Biochemist: The target is a type II toxin-antitoxin system VapC family toxin from Thermoproteota: MFTVVEYPPSLKYVPEVIYPTKRDYALAIKWQVMLRKRGSPLPAVDLLIAAIAFNRGMELVTLDKHFEAVKQVEPQLRIVNRV

The starting nanobody, numbered sequentially along its chain, is: QVQLVESGGGLVQAGDSLRLSCAASGRTDSIIMMAWFRQAPGKEREFVAAISWRRDSAYYADSVRGRFTISKDNAKNTVNLRMNSLKSEDTAIYYCAAARFYIRGYFTPEELYSYWGQGTQVTVSS

Predicted starting complex, target first:
């Protein structure tokens, strides 16, 4: 089911809906295995959003610093912590 | 470690208005977006509205745009949903949700909200 979300300040912009794929879930699981070996596991939903962003070459926006642990196992993940 | 509690649901007639509230407590400093979802009987949960915690930008599903207004009160750590011109198809359990992240320029799908409330029932009779 598609849900439409509008992101002002451009009232003409209608954001696309992104759903997780099997590839995203698989990558999130792979990262969790690696992170557990390093003693720094993350919640599953956190790894899933990071995997979605990574697999599509997109920026993840968050104020949560524990996402930096994912960059230790995936340095090309782009994280933006500015609002 | 974030707790969300919805309130304000009830039984109303078509055309009426209701205001829902969601109080957030606990470690709320990392919340970047809050949203309302709803689930009608026998249906999948669907997005209703979301608000950016820092920018006051609001987003709406097409089915509610122009009738519903999401707002926040940072001093009380609450998010409100004012629902005007209610229709029978708005009958659902309404859930408050909060996210610690989003992907720039894209909708935050249900799977990416980290915290959920217990829900509040809204019933619109004709």
């Amino acid at each position: 089911m598609f849900t439409v979300v509008e992101y002002p300040p451009s009232l003409k912009y209608v954001p696309e809906v992104i759903y997780p794929t099997k590839r995203d879930y698989a990558l999130a699981i792979k990262w969790q295995v690696m992170l557990r070996k390093r003693g720094s596991p993350l919640p599953a939903v956190d790894l899933l959003i990071a995997a979605i962003a990574f697999n599509r070459g997109m920026e993840l926006v968050t104020l949560d610093k524990h996402f930096e642990a994912v960059k230790q196992v995936e340095p090309q993940l782009r994280i933006v912590n500015r609002v | 470690q974030v707790q969300l509690v919805e309130s304000g649901g009830g039984l109303v007639q078509a055309g009426d208005s209701l205001r829902l509230s969601c109080a957030a407590s606990g470690r709320t400093d990392s919340i970047i977006m809050m949203a309302w979802f709803r689930q009608a009987p026998g249906k999948e949960r669907e997005f209703v509205a979301a608000i950016s915690w820092r920018r006051d930008s609001a987003y709406y599903a097409d089915s509610v745009r122009g009738r519903f207004t999401i707002s926040k009160d940072n001093a009380k750590n609450t998010v409100n949903l004012r629902m005007n011109s209610l229709k029978s198809e708005d009958t659902a359990i309404y859930y408050c949700a909060a996210a610690r992240f989003y992907i720039r320029g894209y909708f935050t799908p249900e799977e990416l909200y980290s915290y959920w409330g217990q829900g509040t029932q809204v019933t619109v009779s004709s």

Structural biologist: All structures here are models, and every binding effect is predicted from them rather than measured.

Biochemist: Would you expect the first trial's mutation, L to F at position 112 in the binder's CDR3, to destabilise the complex?

Structural biologist: No, the complex is likely greatly stabilised. The starting design has no reliable pose, whereas this one docks with F112 against the target's helical I49. The larger ring may cover that hydrophobic side chain better. This becomes the incumbent.

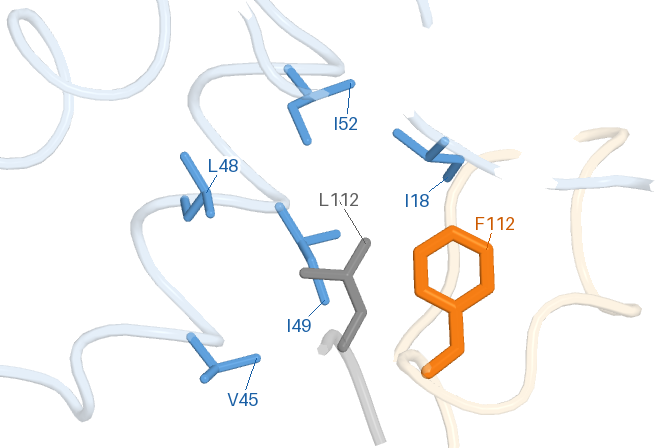
L to F at position 112 near target I49, with the old side chain gray, the new one orange and target residues blue. These views use one predicted model apiece and draw its polar contacts as dashes; the text counts only contacts that most of the models share.

Biochemist: Do I to V at position 32 in CDR1 and F to L at position 112 make it a weaker binder?

Structural biologist: Yes, predicted weaker. L112 still meets target I49, but the pose shifts. V32 touches target T62 and L63 where I32 touched V61 and L63, and binder R104 also loses V61. Either smaller side chain could be responsible.

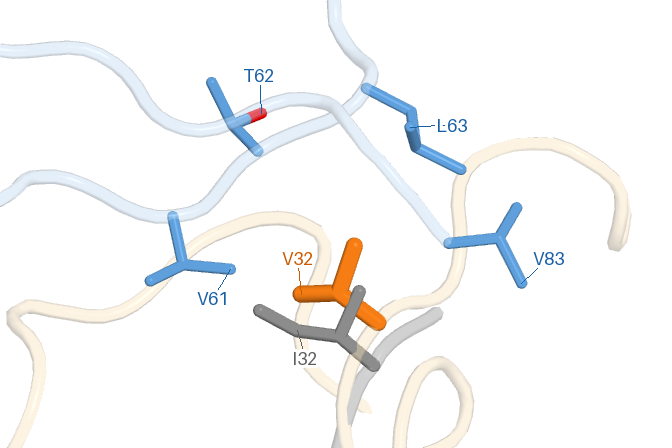
I to V at position 32, beside target V61, T62 and L63.

Biochemist: Estimate the effect of R to V at position 54 in CDR2 with G to I at position 105 in CDR3.

Structural biologist: They likely impair binding severely, leaving no dependable pose. Binder R54 rested against target V83, while G105 had no steady contact. Losing arginine's reach or glycine's flexibility might explain it.

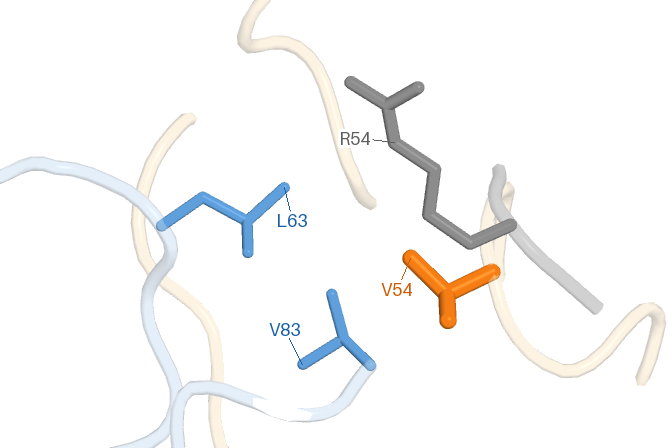
R to V at position 54, laid onto the earlier pose near target L63 and V83.

Biochemist: Would Y to R at position 59 in CDR2 and F to I at position 101 in CDR3 destabilise the complex?

Structural biologist: No, stability likely stays about the same, so the incumbent stands. Binder 59 loses target P8. In a shifted pose, I101 keeps the phenylalanine's contacts with target D46, I49, T62 and F67 and adds L60, so a ring seems dispensable there.

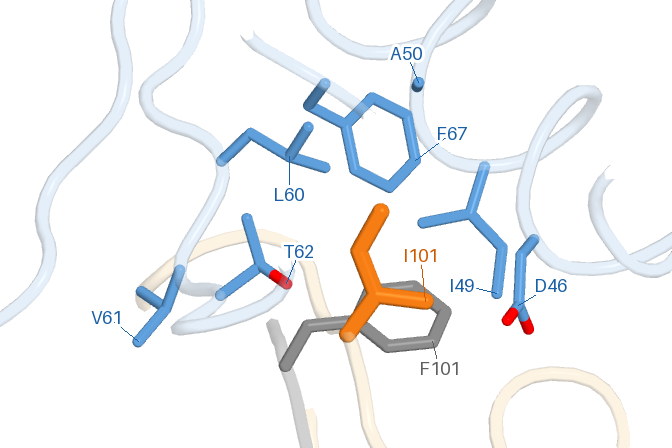
F to I at position 101, among target D46, I49, L60, T62 and F67.

Biochemist: Do F to I at position 112 and S to N at position 114, both in CDR3, weaken binding?

Structural biologist: Yes, it is predicted to be far weaker, with no credible docking. Binder S114 had no steady contact, so I suspect the loss of the ring against target I49, though the pair cannot settle that.

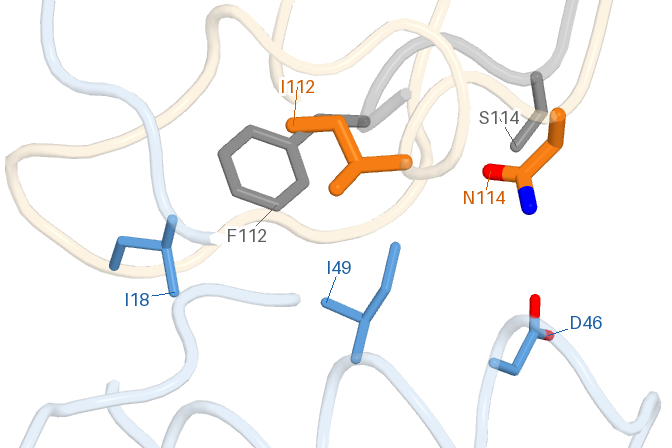
F to I at position 112 and S to N at position 114, with target I18, D46 and I49.

Biochemist: How do you expect I to D at position 32 and R to D at position 104 in CDR3 to affect binding?

Structural biologist: They likely impair it severely, and the pose becomes uncertain. Binder I32 lay against target V61 and L63, hydrophobic company ill suited to aspartate. R104 touched target V61 and V80, and made a salt bridge and a backbone hydrogen bond with E59, which aspartate could repel.

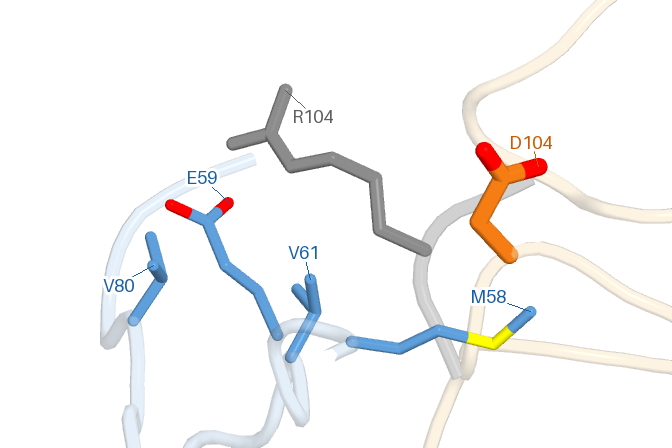
R to D at position 104, near target E59, V61 and V80.

Biochemist: Would M to V at position 34 in CDR1 and E to I at position 111 in CDR3 destabilise the complex?

Structural biologist: No, it is likely stabilised, and both carry forward. Glutamate only grazed target V45 and I49, whereas isoleucine settles against them, plausibly a better match for a hydrophobic helix face. The pose shifts, and binder I32 gains target V83. Position 34 has no steady contact either way, but could act indirectly.

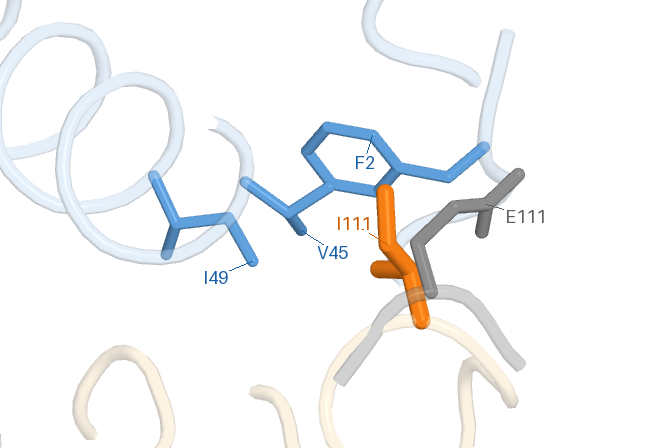
E to I at position 111, beside target V45 and I49.

Biochemist: Do R to T at position 104 and G to E at position 105 make it a weaker binder?

Structural biologist: Yes, far weaker by prediction. In a shifted pose, T104 hydrogen bonds to the backbone of target E59 but loses the salt bridge and the V61 contact. Binder G105 now had a backbone hydrogen bond with target Y7, while E105 merely brushes S10 and V14. Both losses may count.

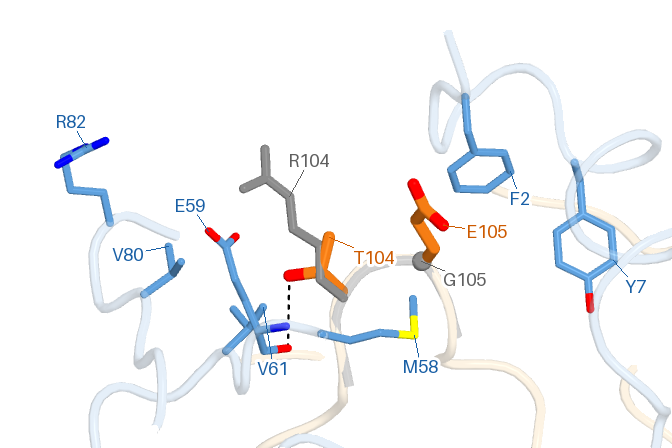
R to T at position 104 and G to E at position 105, near target Y7, E59 and V61.

Biochemist: Estimate the effect of R to E at position 104 alone.

Structural biologist: It likely impairs binding. The backbone bond to target E59 survives a shift in pose, but attraction to E59 becomes repulsion and the V61 contact goes. A new salt bridge to target R82, whose charge opposed a close approach by arginine, apparently cannot compensate.

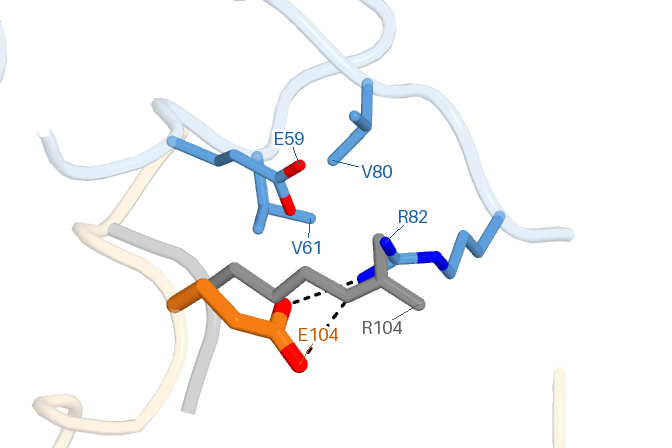
R to E at position 104, near target E59 and R82.

Biochemist: Would I to W at position 32 destabilise the complex?

Structural biologist: Yes, it is likely greatly destabilised. Tryptophan meets the same target V61, L63 and V83, so the contacts alone do not explain it. The pose shifts, perhaps to accommodate the bulk.

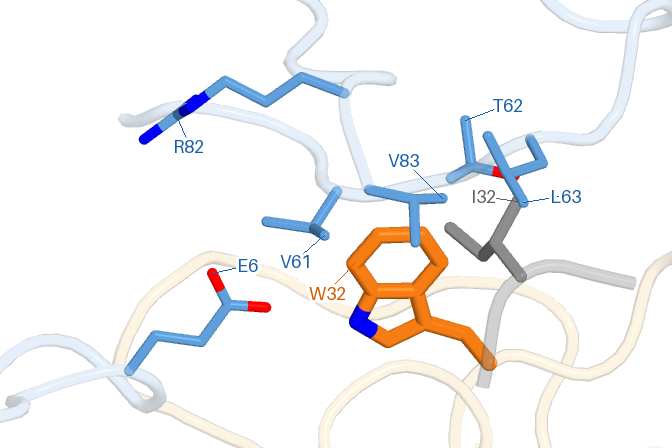
I to W at position 32, beside target V61, L63 and V83.

Biochemist: Does F to I at position 112, by itself, weaken binding?

Structural biologist: Yes, it is predicted weaker. The pose moves and isoleucine only skims target I49. Hydrophobicity seems insufficient here without phenylalanine's size and shape.

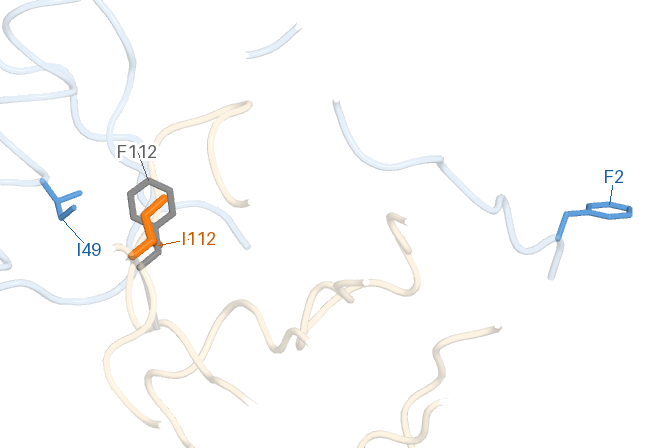
F to I at position 112, near target I49.

Biochemist: What is your estimate for I to E at position 111 together with F to I at position 112?

Structural biologist: They likely impair binding severely. In a shifted pose, neither holds the target's V45 and I49 patch, and binder I32 loses target V83. The drop exceeds that for position 112 alone, suggesting I111 contributes in its own right.

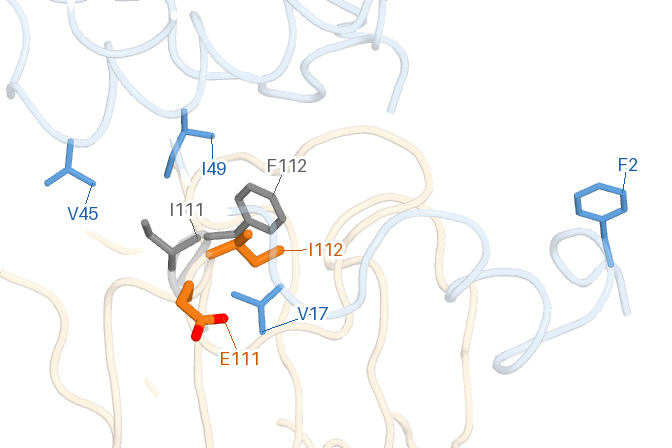
I to E at position 111 and F to I at position 112, near target V45 and I49.

Biochemist: Would Y to G at position 102 and T to G at position 108, both in CDR3, destabilise the complex?

Structural biologist: Yes, it is likely destabilised. G102 keeps the backbone hydrogen bond to target V61 but loses tyrosine's packing there. Position 108 trades target V5 for a faint touch on E16, and as the pose shifts, binder I103 loses target I49. Two glycines may loosen the loop too much.

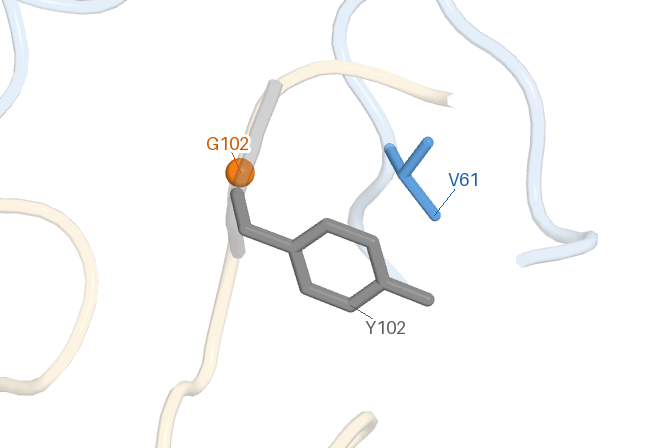
Y to G at position 102, beside target V61.

Biochemist: Do F to K at position 101 and Y to L at position 106 in CDR3 make it a weaker binder?

Structural biologist: No, a stronger one is predicted, and it becomes the incumbent. K101 keeps target I49 and F67, loses T62, and takes over the salt bridge to target D46 from binder R100. Lysine plausibly offers both a greasy stem and a charged tip. L106 gives up target V4 and a hydrogen bond to E6, keeps M58, and gains P15 and I18. Binder P109 and F112 also reach I18. Neither mutation can take sole credit.

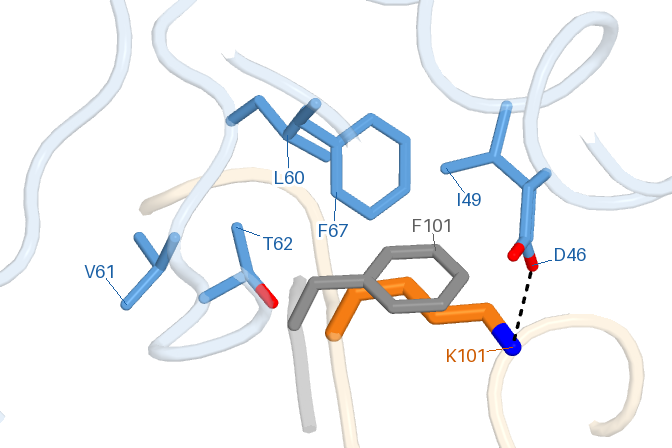
F to K at position 101, among target D46, I49 and F67.

Biochemist: Estimate the effect of F to Y at position 107 in CDR3 with T to G at position 108.

Structural biologist: They likely improve binding, and both are kept, though the contacts do not explain why. The pose shifts and binder 107 loses target L11. Position 108 loses target V14 and a hydrogen bond to the P15 backbone, just grazing E16, while binder F112 leaves I18.

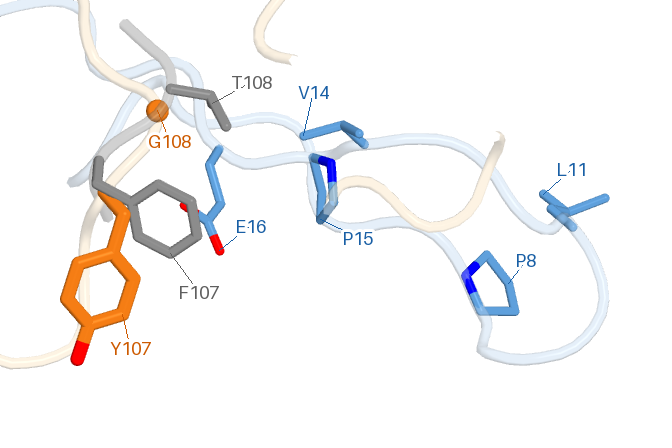
F to Y at position 107 and T to G at position 108, near target L11, V14, P15 and E16.

Biochemist: Would D to E at position 29 in CDR1 and I to T at position 103 in CDR3 destabilise the complex?

Structural biologist: Yes, likely greatly, with no trustworthy pose remaining. Binder D29 hardly reached target L63, but I103 nestled among target I49, I52, A53 and M58. A smaller, polar residue in that hydrophobic site is the likelier cause.

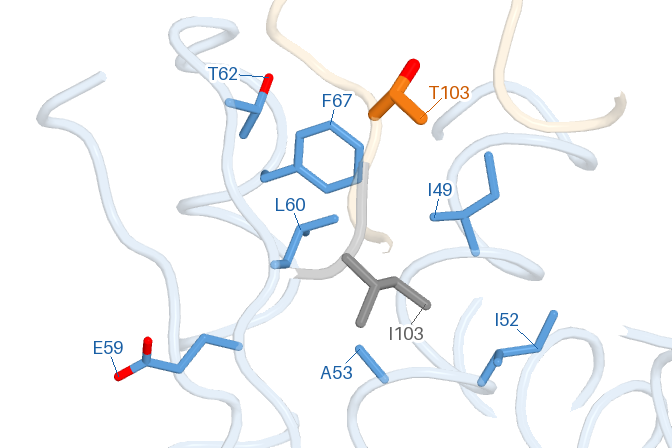
I to T at position 103, laid onto the earlier pose near target I49, I52 and A53.

Biochemist: Does P to L at position 109 in CDR3 weaken binding?

Structural biologist: No, predicted binding is essentially unchanged, and proline stays. Leucine loses target E16 but keeps I18, so either nonpolar residue seems adequate.

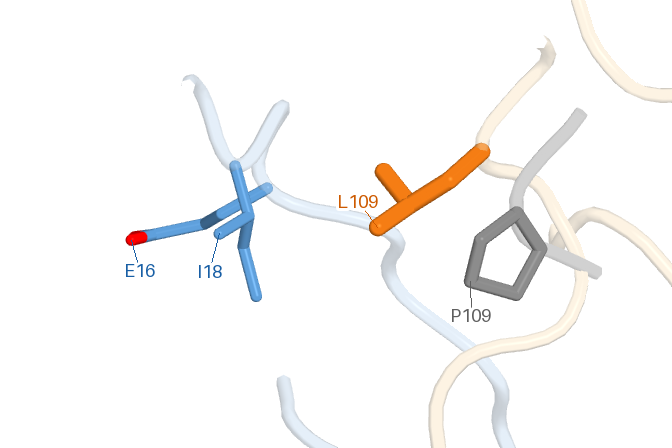
P to L at position 109, beside target E16 and I18.

Biochemist: Estimate the effect of Y to P at position 102.

Structural biologist: It likely impairs binding severely, with no convincing pose. Binder Y102 lay against target V61 and hydrogen bonded to it backbone to backbone. Proline lacks an amide hydrogen and restricts the backbone, so it probably disrupts a pairing that even glycine kept.

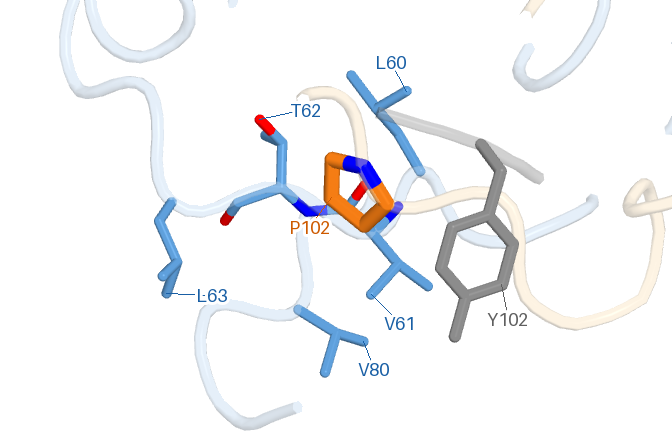
Y to P at position 102, laid onto the earlier pose near target V61.

Biochemist: Which design comes out best, and what does this target want?

Structural biologist: The incumbent carrying V34, K101, L106, Y107, G108, I111 and F112, predicted to bind far better than the start and with a confidently modelled interface: QVQLVESGGGLVQAGDSLRLSCAASGRTDSIIMVAWFRQAPGKEREFVAAISWRRDSAYYADSVRGRFTISKDNAKNTVNLRMNSLKSEDTAIYYCAAARKYIRGLYGPEIFYSYWGQGTQVTVSS

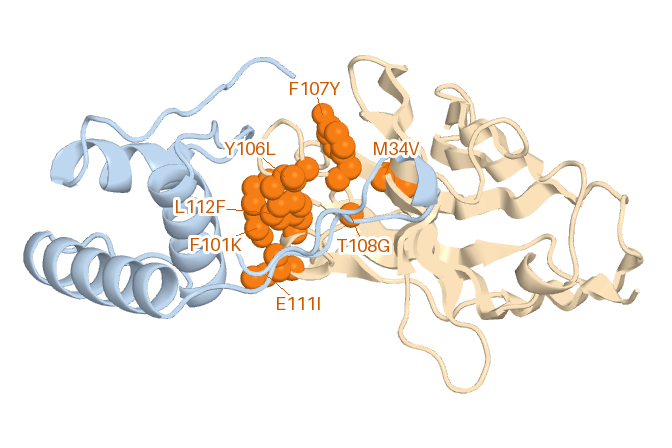
The final complex, with target pale blue, binder pale orange and side chains that differ from the start as orange spheres.

Structural biologist: The predictions favor a CDR3 that hydrogen bonds along the target backbone, with binder 102 at V61 and 104 at E59. They favor positive side chains facing target acids: binder R100 at D64, K101 at D46 and R104 at E59. The hydrophobic helix face around target I49 suits isoleucine at binder 103 and 111 and phenylalanine at 112. At the edges, binder L106 and P109 cover target I18, R54 and R55 rest against V83, and a medium-sized hydrophobe at 32 suits V61 and L63.

They disfavor proline at binder 102, acids at 104 and 111, tryptophan at 32 and smaller replacements for F112. Polar residues at 32 and 103 also look risky, though those appear only in paired mutations.